# Antibody mutations against a Desulfovibrio regulator

The target is a helix-turn-helix transcriptional regulator from Desulfovibrio.

Target sequence: MNQTAETARSYTPPAGRKYLFTDDLVRITGIPATTWQKWRSLKKGPPYRKLGRRPAYDPVDVQKWDEAQKIVTE

Starting antibody Fv, with heavy chain (HC) and light chain (LC) each numbered sequentially: VH: EVKLEESGGGLVQPGGSMKLSCVASRFTFSDYYMNWVRQSPEKGLEWVAQIASADDDYATHYAESVKGRFTISRDDSKSSVYLQMNNLRAEDTGIYYCTGDDFRNWGQGTLVTVSA VL: DIVMTQAAPSVPVTPGESVSISCRSSKSLLSSFGVSLLYWFLQRPGQSPQLLIYRASNRASGVPDRFSGSGSGTAFTLRISRVEAEDVGVYYCMQDLEQPLTFGAGTKLELK

Co-folded model of the target and the binder:
Amino acid sequence: MNQTAETARSYTPPAGRKYLFTDDLVRITGIPATTWQKWRSLKKGPPYRKLGRRPAYDPVDVQKWDEAQKIVTE
Amino acid sequence: EVKLEESGGGLVQPGGSMKLSCVASRFTFSDYYMNWVRQSPEKGLEWVAQIASADDDYATHYAESVKGRFTISRDDSKSSVYLQMNNLRAEDTGIYYCTGDDFRNWGQGTLVTVSA
Amino acid sequence: DIVMTQAAPSVPVTPGESVSISCRSSKSLLSSFGVSLLYWFLQRPGQSPQLLIYRASNRASGVPDRFSGSGSGTAFTLRISRVEAEDVGVYYCMQDLEQPLTFGAGTKLELK
Repeated sequence: MNQTAETARSYTPPAGRKYLFTDDLVRITGIPATTWQKWRSLKKGPPYRKLGRRPAYDPVDVQKWDEAQKIVTE
Repeated sequence: EVKLEESGGGLVQPGGSMKLSCVASRFTFSDYYMNWVRQSPEKGLEWVAQIASADDDYATHYAESVKGRFTISRDDSKSSVYLQMNNLRAEDTGIYYCTGDDFRNWGQGTLVTVSA
Repeated sequence: DIVMTQAAPSVPVTPGESVSISCRSSKSLLSSFGVSLLYWFLQRPGQSPQLLIYRASNRASGVPDRFSGSGSGTAFTLRISRVEAEDVGVYYCMQDLEQPLTFGAGTKLELK
């Protein structure tokens, strides 16, 4: 079973939720909440929406954003 | 230098109420999630509650042992986080610390003693 | 809840020698990005906890390089080389993979 390759880049919400909140992303990526907040303020990072007043991220959008951060080297 | 300072602890009878405060200085307080963590000889270190930043709509989370009895809140204009504790039990006795979500800065703690 | 186990309640050490402190979790602490959400703290007598290591192996600012963390998944080790008198205290591990955040019971470092 190759769990390392499957789990390293998975943006799966916990408990069957559809969207990711900031603390989910912190636990998935190790990137602190203050950085996610800064990126939202600067209009950087993955696209998000508000559910009520709470920022929420579609896992598909986060995955696309993550892939776009790749810098190809030779 | 960064400082966190808890206050409001003391002696209280079971069933009583108490409100703890934690004041931050030299700290971009409003950007951080804040936690209360307590310590007792019997249970060691125990996470109690967390409150998110304004940007995450002040979302709150609680340890099961305190749900319905404790309320965490914050006032960013005063760089303060609070813990309202109601219906206190002997098991709530301990030193209460506040700390941010990176756990780098801790206050000195404030002692809460729940005793008949 | 994730149970954090520090099997040794105390560890004696001679100043100048090295020591390892162990911590195990009841569930893997590895996130899908491969980050181990394990933290180490030192609490010196009469003081609040001090962060030593975050995310299993990263030293916090100001922590001497004689402190190192290792491990992944469910088993973690804090190593202290060349122990000094000021290292005396209780060492706690903590997980931040899931709420509630949970701590080990602590391992007291004692000088012989």

All structures and binding outcomes here are computer predictions rather than measurements.

## The light-chain loops and heavy-chain aspartates

Step 1. LC L97, in CDR-L3, hydrogen-bonds through its backbone to target R27. Is LC L97R likely to harm binding?

Prediction: No, it likely helps. The arginine only grazes target R27, so the contacts leave the gain unexplained. This variant becomes the parent sequence, the best so far and the base for further mutations.

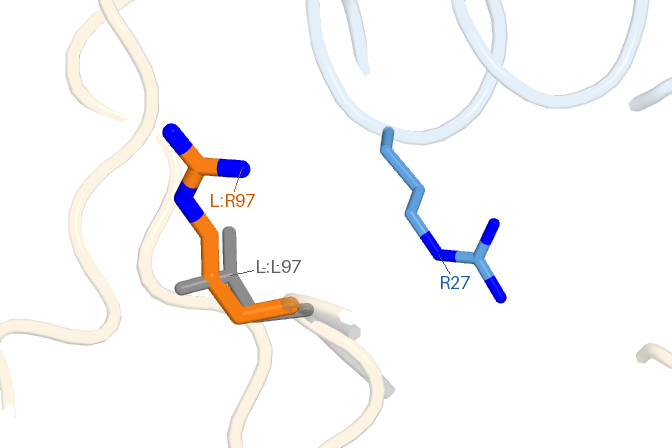
LC L97R near target R27, with the old side chain gray, the new one orange and the target blue. In every panel, a dashed line is a polar contact in that particular model; the discussion ignores those that don't recur across predictions.

Step 2. HC D55, in CDR-H2, rests against target Q37 and forms a salt bridge with R40. LC F33, in CDR-L1, lies against target R9, Y11, I28 and T29. A quick check on HC D55L + LC F33P: gain, loss or wash?

Prediction: A large loss, with no reliable placement on the target. Leucine cannot pair with arginine, and proline restricts the loop's backbone; either could be responsible.

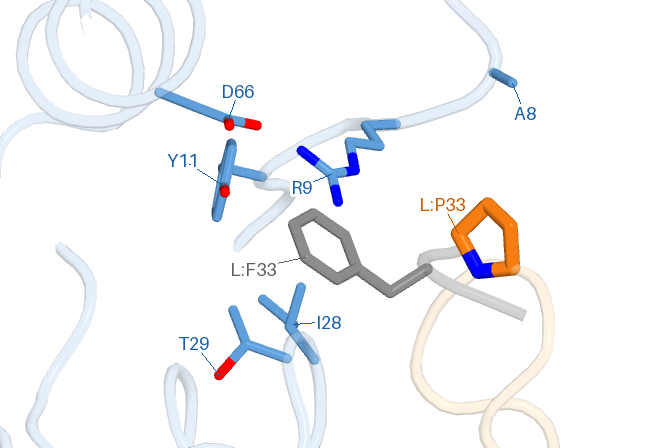
LC F33P overlaid on the parent's pose, near target Y11, I28 and T29.

Step 3. HC D31, in CDR-H1, hydrogen-bonds to target Q37. HC D56, in CDR-H2, sits against target T22, hydrogen-bonds to it and pairs with R40. Before ordering HC D31Y + D56N, would you expect it to hurt binding?

Prediction: Yes, badly, and the docking is uncertain. Both mutations remove a negative charge, and asparagine, though shaped like aspartate, cannot form the salt bridge.

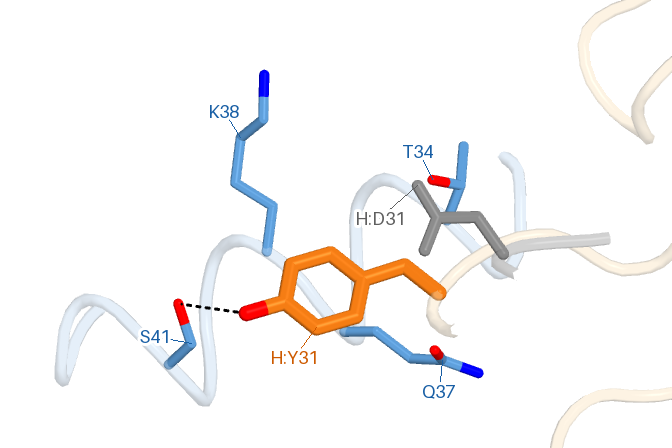
HC D31Y near target T34, Q37 and K38.

Step 4. HC D31 and D55 both touch target Q37, and D55 also pairs with R40. If you tried HC D31H + D55W, what would you anticipate?

Prediction: A steep decline, with no convincing complex. Rings replace two small acids, so added bulk and lost charge are both plausible causes.

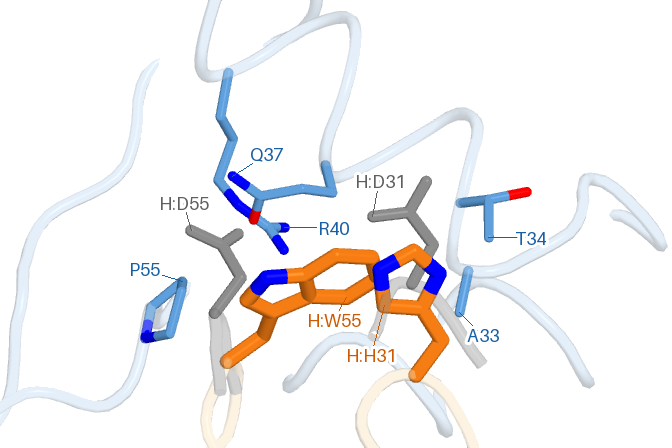
HC D31H + D55W near target Q37 and R40.

Step 5. HC D56 engages target T22 and R40, while LC E98, in CDR-L3, just brushes target R27. Is HC D56I + LC E98L likely to be harmful?

Prediction: Yes, very, and no dependable pose emerges. Isoleucine can make neither polar bond of D56, a likely cause, although LC E98L may contribute.

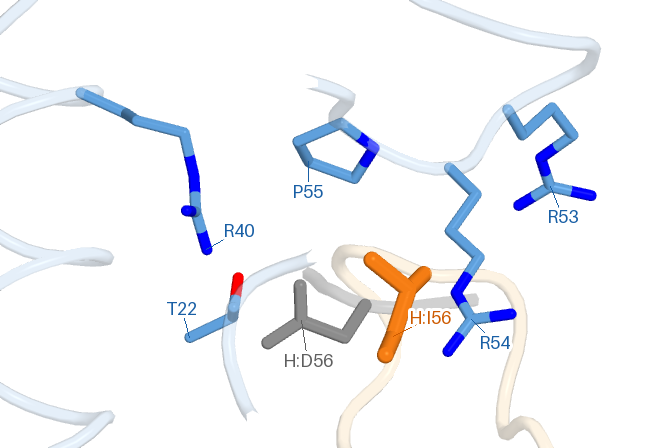
HC D56I overlaid on the parent's pose, near target T22 and R40.

## CDR-L1 and the aromatic contacts

Step 6. LC S32 touches target S10 and hydrogen-bonds to its backbone, while LC F33 covers target R9, Y11, I28 and T29. LC S32T + F33Q: gain, loss or wash?

Prediction: A gain. LC T32 nestles against target R9, Y11 and I28, hydrogen-bonding to each. LC Q33 bonds to target Y11 and D66 and rests on T29 and I31. Elsewhere, HC H61 gains a bond to target D23. The patch seems to suit side chains that both pack and hydrogen-bond, though neither mutation can be credited alone. Both join the parent sequence.

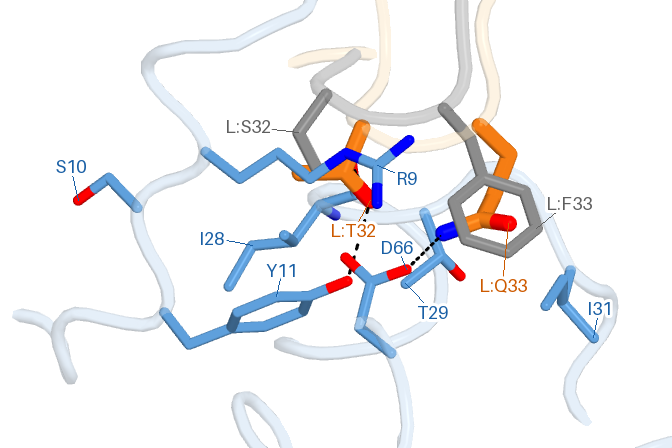
LC S32T + F33Q near target Y11, I28 and D66, with the old binder overlaid on the new pose.

Step 7. HC Y33, in CDR-H1, leans on target D23 and A33, and LC T32 bonds to target R9, Y11 and I28. Before ordering HC Y33N + LC T32I, would you expect binding to suffer?

Prediction: Yes, severely, and the binder's position becomes uncertain. Asparagine gives up the ring's broad surface, and isoleucine keeps threonine's branching without its hydroxyl. Either loss could matter.

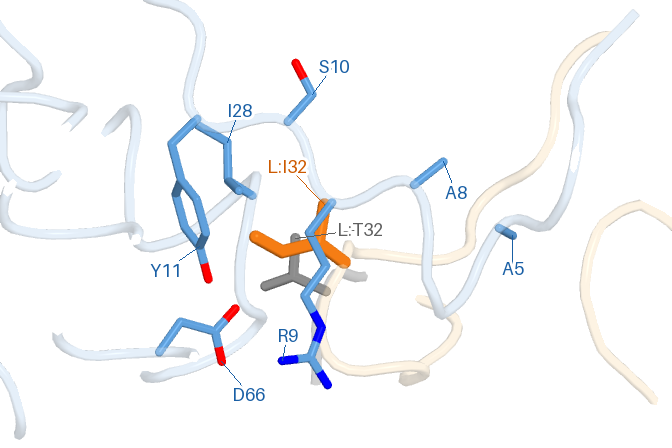
LC T32I overlaid on the parent's pose, near target R9, Y11 and I28.

Step 8. LC S31, in CDR-L1, sits against target T29 and hydrogen-bonds to its backbone. What would you anticipate from LC S31E?

Prediction: A sharp decline, with no trustworthy docking. Serine's hydroxyl fits close to a backbone, where a longer, charged glutamate probably lacks room.

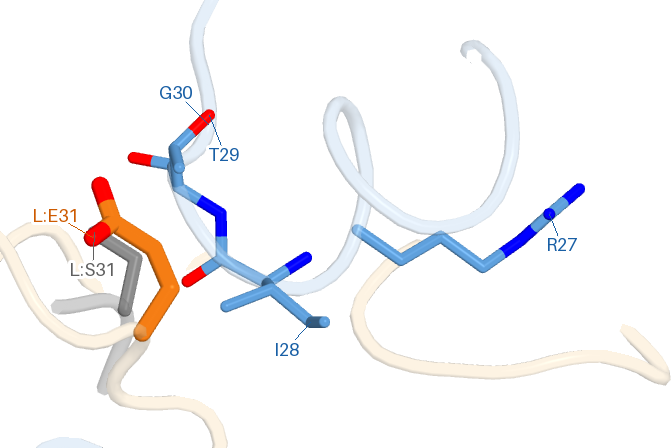
LC S31E overlaid on the parent's pose, near target I28 and T29.

## CDR-H2 and the light-chain contacts

Step 9. HC Q50, in CDR-H2, makes only glancing contact with target R27. Is HC Q50K likely to harm binding?

Prediction: Yes, it is likely harmful. Lysine forms a salt bridge with target D23 but approaches the positive R27, and HC H61 loses its hold on D23. These costs may outweigh the new pairing, a reason to check a charge's neighbors as well as its partner.

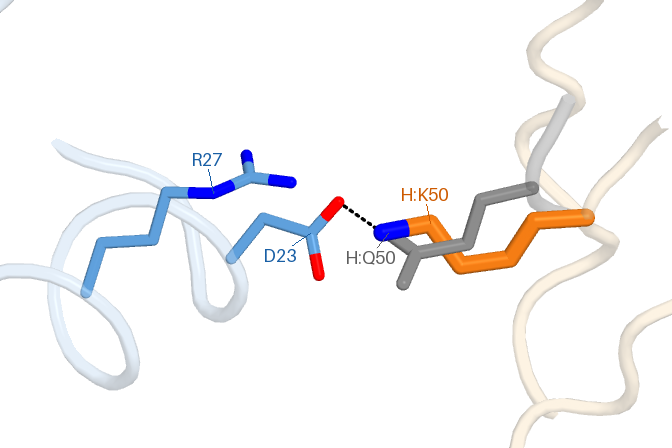
HC Q50K near target D23 and R27.

Step 10. HC D57, in CDR-H2, lies against target R53 and R54, and LC R55, in CDR-L2, skims target G30. HC D57Q + LC R55N: gain, loss or wash?

Prediction: A large loss. HC Q57 bonds to the backbone of target R53 but leaves R54, and LC N55 bonds to the backbone of target G30. The new bonds may not repay removing an acid beside two arginines, and HC H61 also loses target D23.

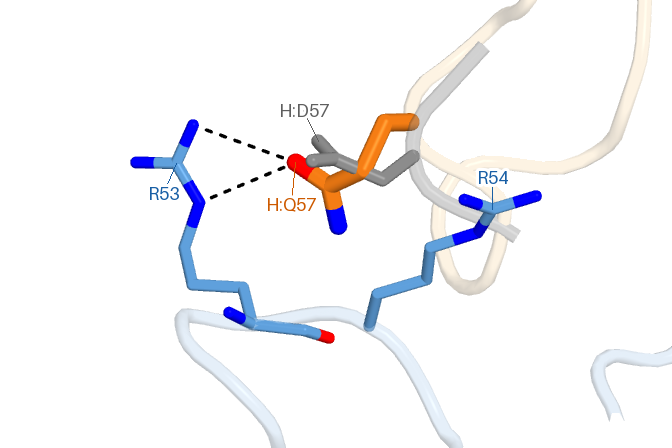
HC D57Q near target R53 and R54.

Step 11. In the parent sequence, HC D57 still rests on target R53 and R54. Before ordering HC D57N alone, would you expect it to hurt?

Prediction: Yes, greatly. Asparagine touches the same arginines with nearly the same shape. That points to the negative charge as what matters, consistent with the glutamine variant.

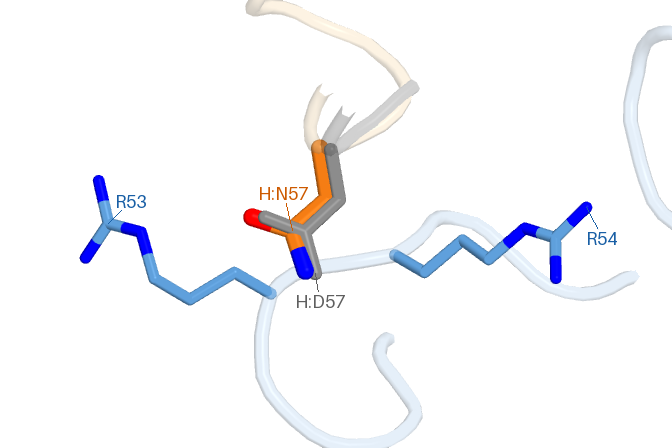
HC D57N beside target R53 and R54.

Step 12. LC Q33 hydrogen-bonds to target Y11 and D66 and touches T29 and I31. If you tried LC Q33H, what would you anticipate?

Prediction: A steep decline. Histidine keeps both bonds but rests on target R9, Y11 and T29, leaving I31. LC S31 shifts from target T29 to I28, and HC H61 loses target D23. The rigid ring may reseat the binder, though these changes hardly explain so large a drop.

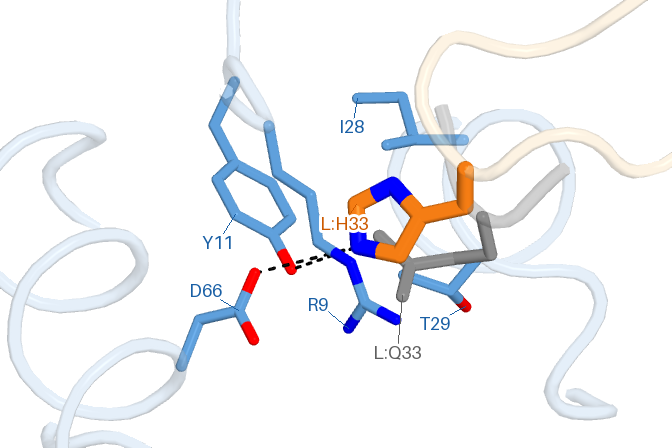
LC Q33H near target Y11, T29 and D66, with the old binder overlaid on the new pose.

Step 13. HC D56 bonds to target T22 and R40, and LC T32 fits against target R9, Y11 and I28. Is HC D56E + LC T32R likely to be harmful?

Prediction: Yes, very, leaving no credible pose. Glutamate keeps the charge but reaches farther, and arginine puts a long positive side chain near target R9. Either could spoil the fit.

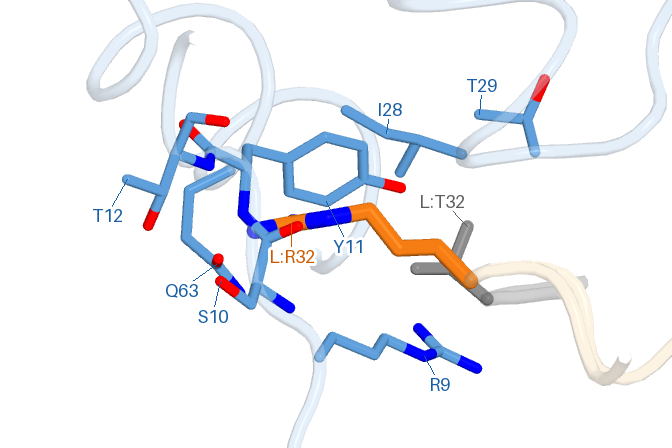
LC T32R overlaid on the parent's pose, near target R9, Y11 and I28.

Step 14. HC D31 bonds to target Q37, and HC D56 to target T22 and R40. HC D31H + D56L: gain, loss or wash?

Prediction: A large loss. The binder docks differently, with the backbone of HC H31 bonding to target K38 and HC L56 against target T35. Without the two acids, the earlier pose may lack its anchors.

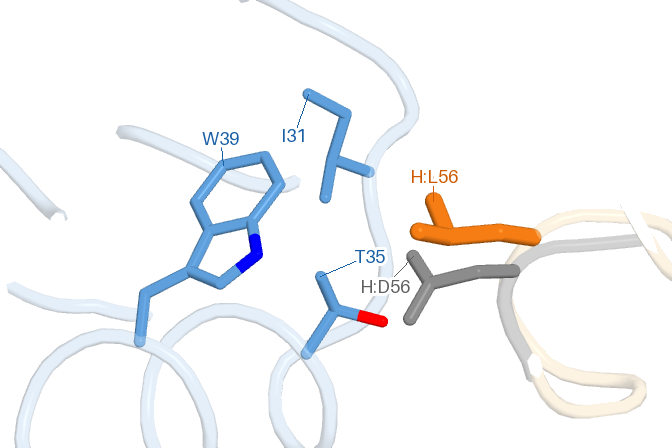
HC D56L near target I31, T35 and W39, with the old binder overlaid on the new pose.

## Around target A33, G30 and R54

Step 15. HC D101, in CDR-H3, scarcely reaches target A33, and LC D96, in CDR-L3, only grazes target R27. Before ordering HC D101E + LC D96S, would you expect it to hurt?

Prediction: No, it helps. HC E101 rests on target A33 and bonds to its backbone, while LC S96 stays marginal. HC Y32 gains contact with target T34 and HC S53 bonds to Q37, although LC Q33 loses its bond to D66. Glutamate's extra reach is a plausible reason, but it is not tested alone. Both mutations enter the parent sequence.

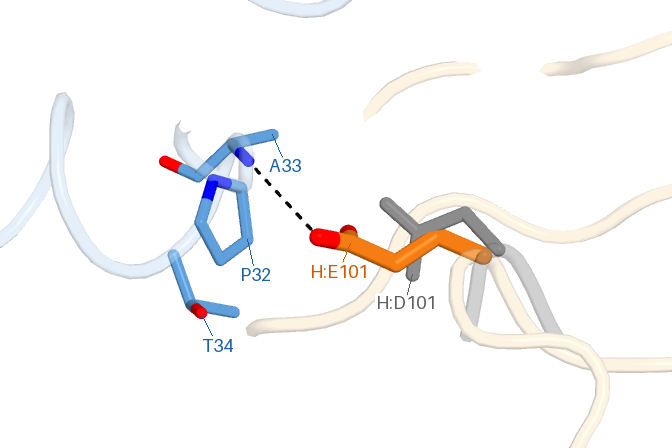
HC D101E near target P32, A33 and T34.

Step 16. HC D31 hydrogen-bonds to target Q37, and LC L37, in CDR-L1, lies on target G30. What would you anticipate from HC D31N + LC L37Y?

Prediction: A sharp decline, with the docking unresolved. Tyrosine may be too large against the glycine's backbone, or the lost charge may matter.

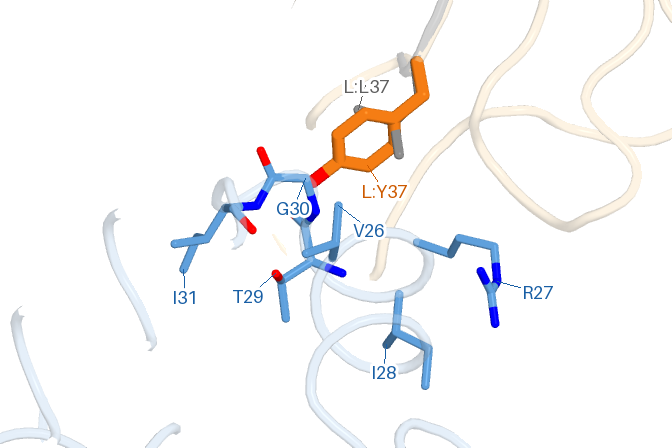
LC L37Y overlaid on the parent's pose, near target T29, G30 and I31.

Step 17. HC A59, in CDR-H2, just brushes target R54. Is HC A59L likely to harm binding?

Prediction: Yes, it is likely harmful. Leucine settles against target R54, and LC Q33 regains its bond to target D66. These added contacts do not account for the decline.

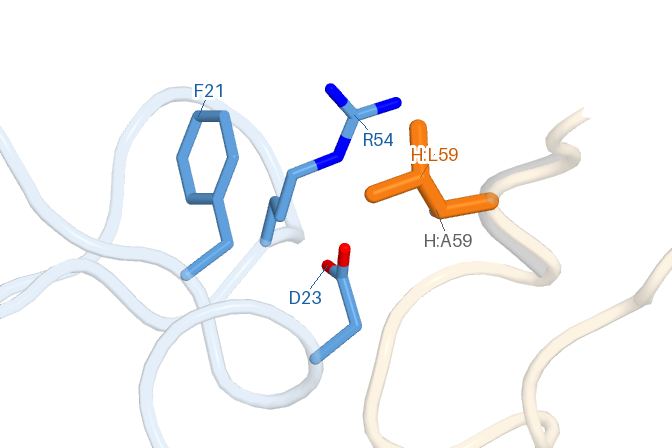
HC A59L near target F21, D23 and R54.

Step 18. HC Y32, in CDR-H1, rests on target T34, while LC S96 hardly touches target R27. HC Y32P + LC S96Y: gain, loss or wash?

Prediction: A large loss. HC P32 touches target A33, T34 and Q37, and LC Y96 stays marginal. HC D31 loses its bond to target Q37, while HC D56 leaves target T22 and nears the like-charged D23. Proline may reshape the loop, though tyrosine's bulk could also shift the binder.

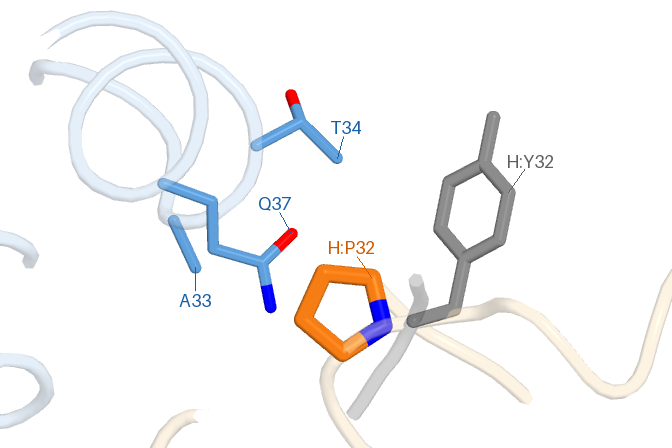
HC Y32P near target A33, T34 and Q37.

## The whole interface

The best design comes from step 15 and carries HC D101E with LC S32T + F33Q + D96S + L97R. It is predicted to bind far better than the start, with a confidently modelled interface.

Its sequence is: VH: EVKLEESGGGLVQPGGSMKLSCVASRFTFSDYYMNWVRQSPEKGLEWVAQIASADDDYATHYAESVKGRFTISRDDSKSSVYLQMNNLRAEDTGIYYCTGEDFRNWGQGTLVTVSA VL: DIVMTQAAPSVPVTPGESVSISCRSSKSLLSTQGVSLLYWFLQRPGQSPQLLIYRASNRASGVPDRFSGSGSGTAFTLRISRVEAEDVGVYYCMQSREQPLTFGAGTKLELK

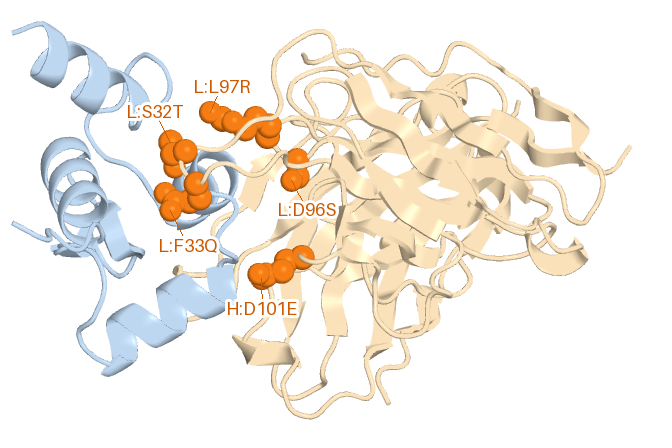
The final complex, with the target pale blue, the binder pale orange and the changed side chains as orange spheres.

The predictions favor acids facing the target's arginines: HC D55 and D56 at R40, and HC D57 beside R53 and R54. The evidence is cleanest for D57, since the other two change only alongside a second mutation. The same caveat applies to HC D31, which joins HC S53 in bonding to target Q37.

Along target Y11 and I28 to I31, they favor small hydroxyl side chains at LC 31 and 32, glutamine at LC 33 and leucine at LC 37. Target A33 and T34 are met by HC E101, Y32 and Y33, and target D23 by HC H61. Arginine is favored over leucine at LC 97, for reasons that remain unclear.

The predictions argue against neutralizing the CDR-H2 acids, or placing glutamate at LC 31, histidine at LC 33, leucine at HC 59 or lysine at HC 50, beside target R27. On this target, an added contact pays only when charge and fit also suit the surroundings, and even then it is no guarantee of better predicted binding.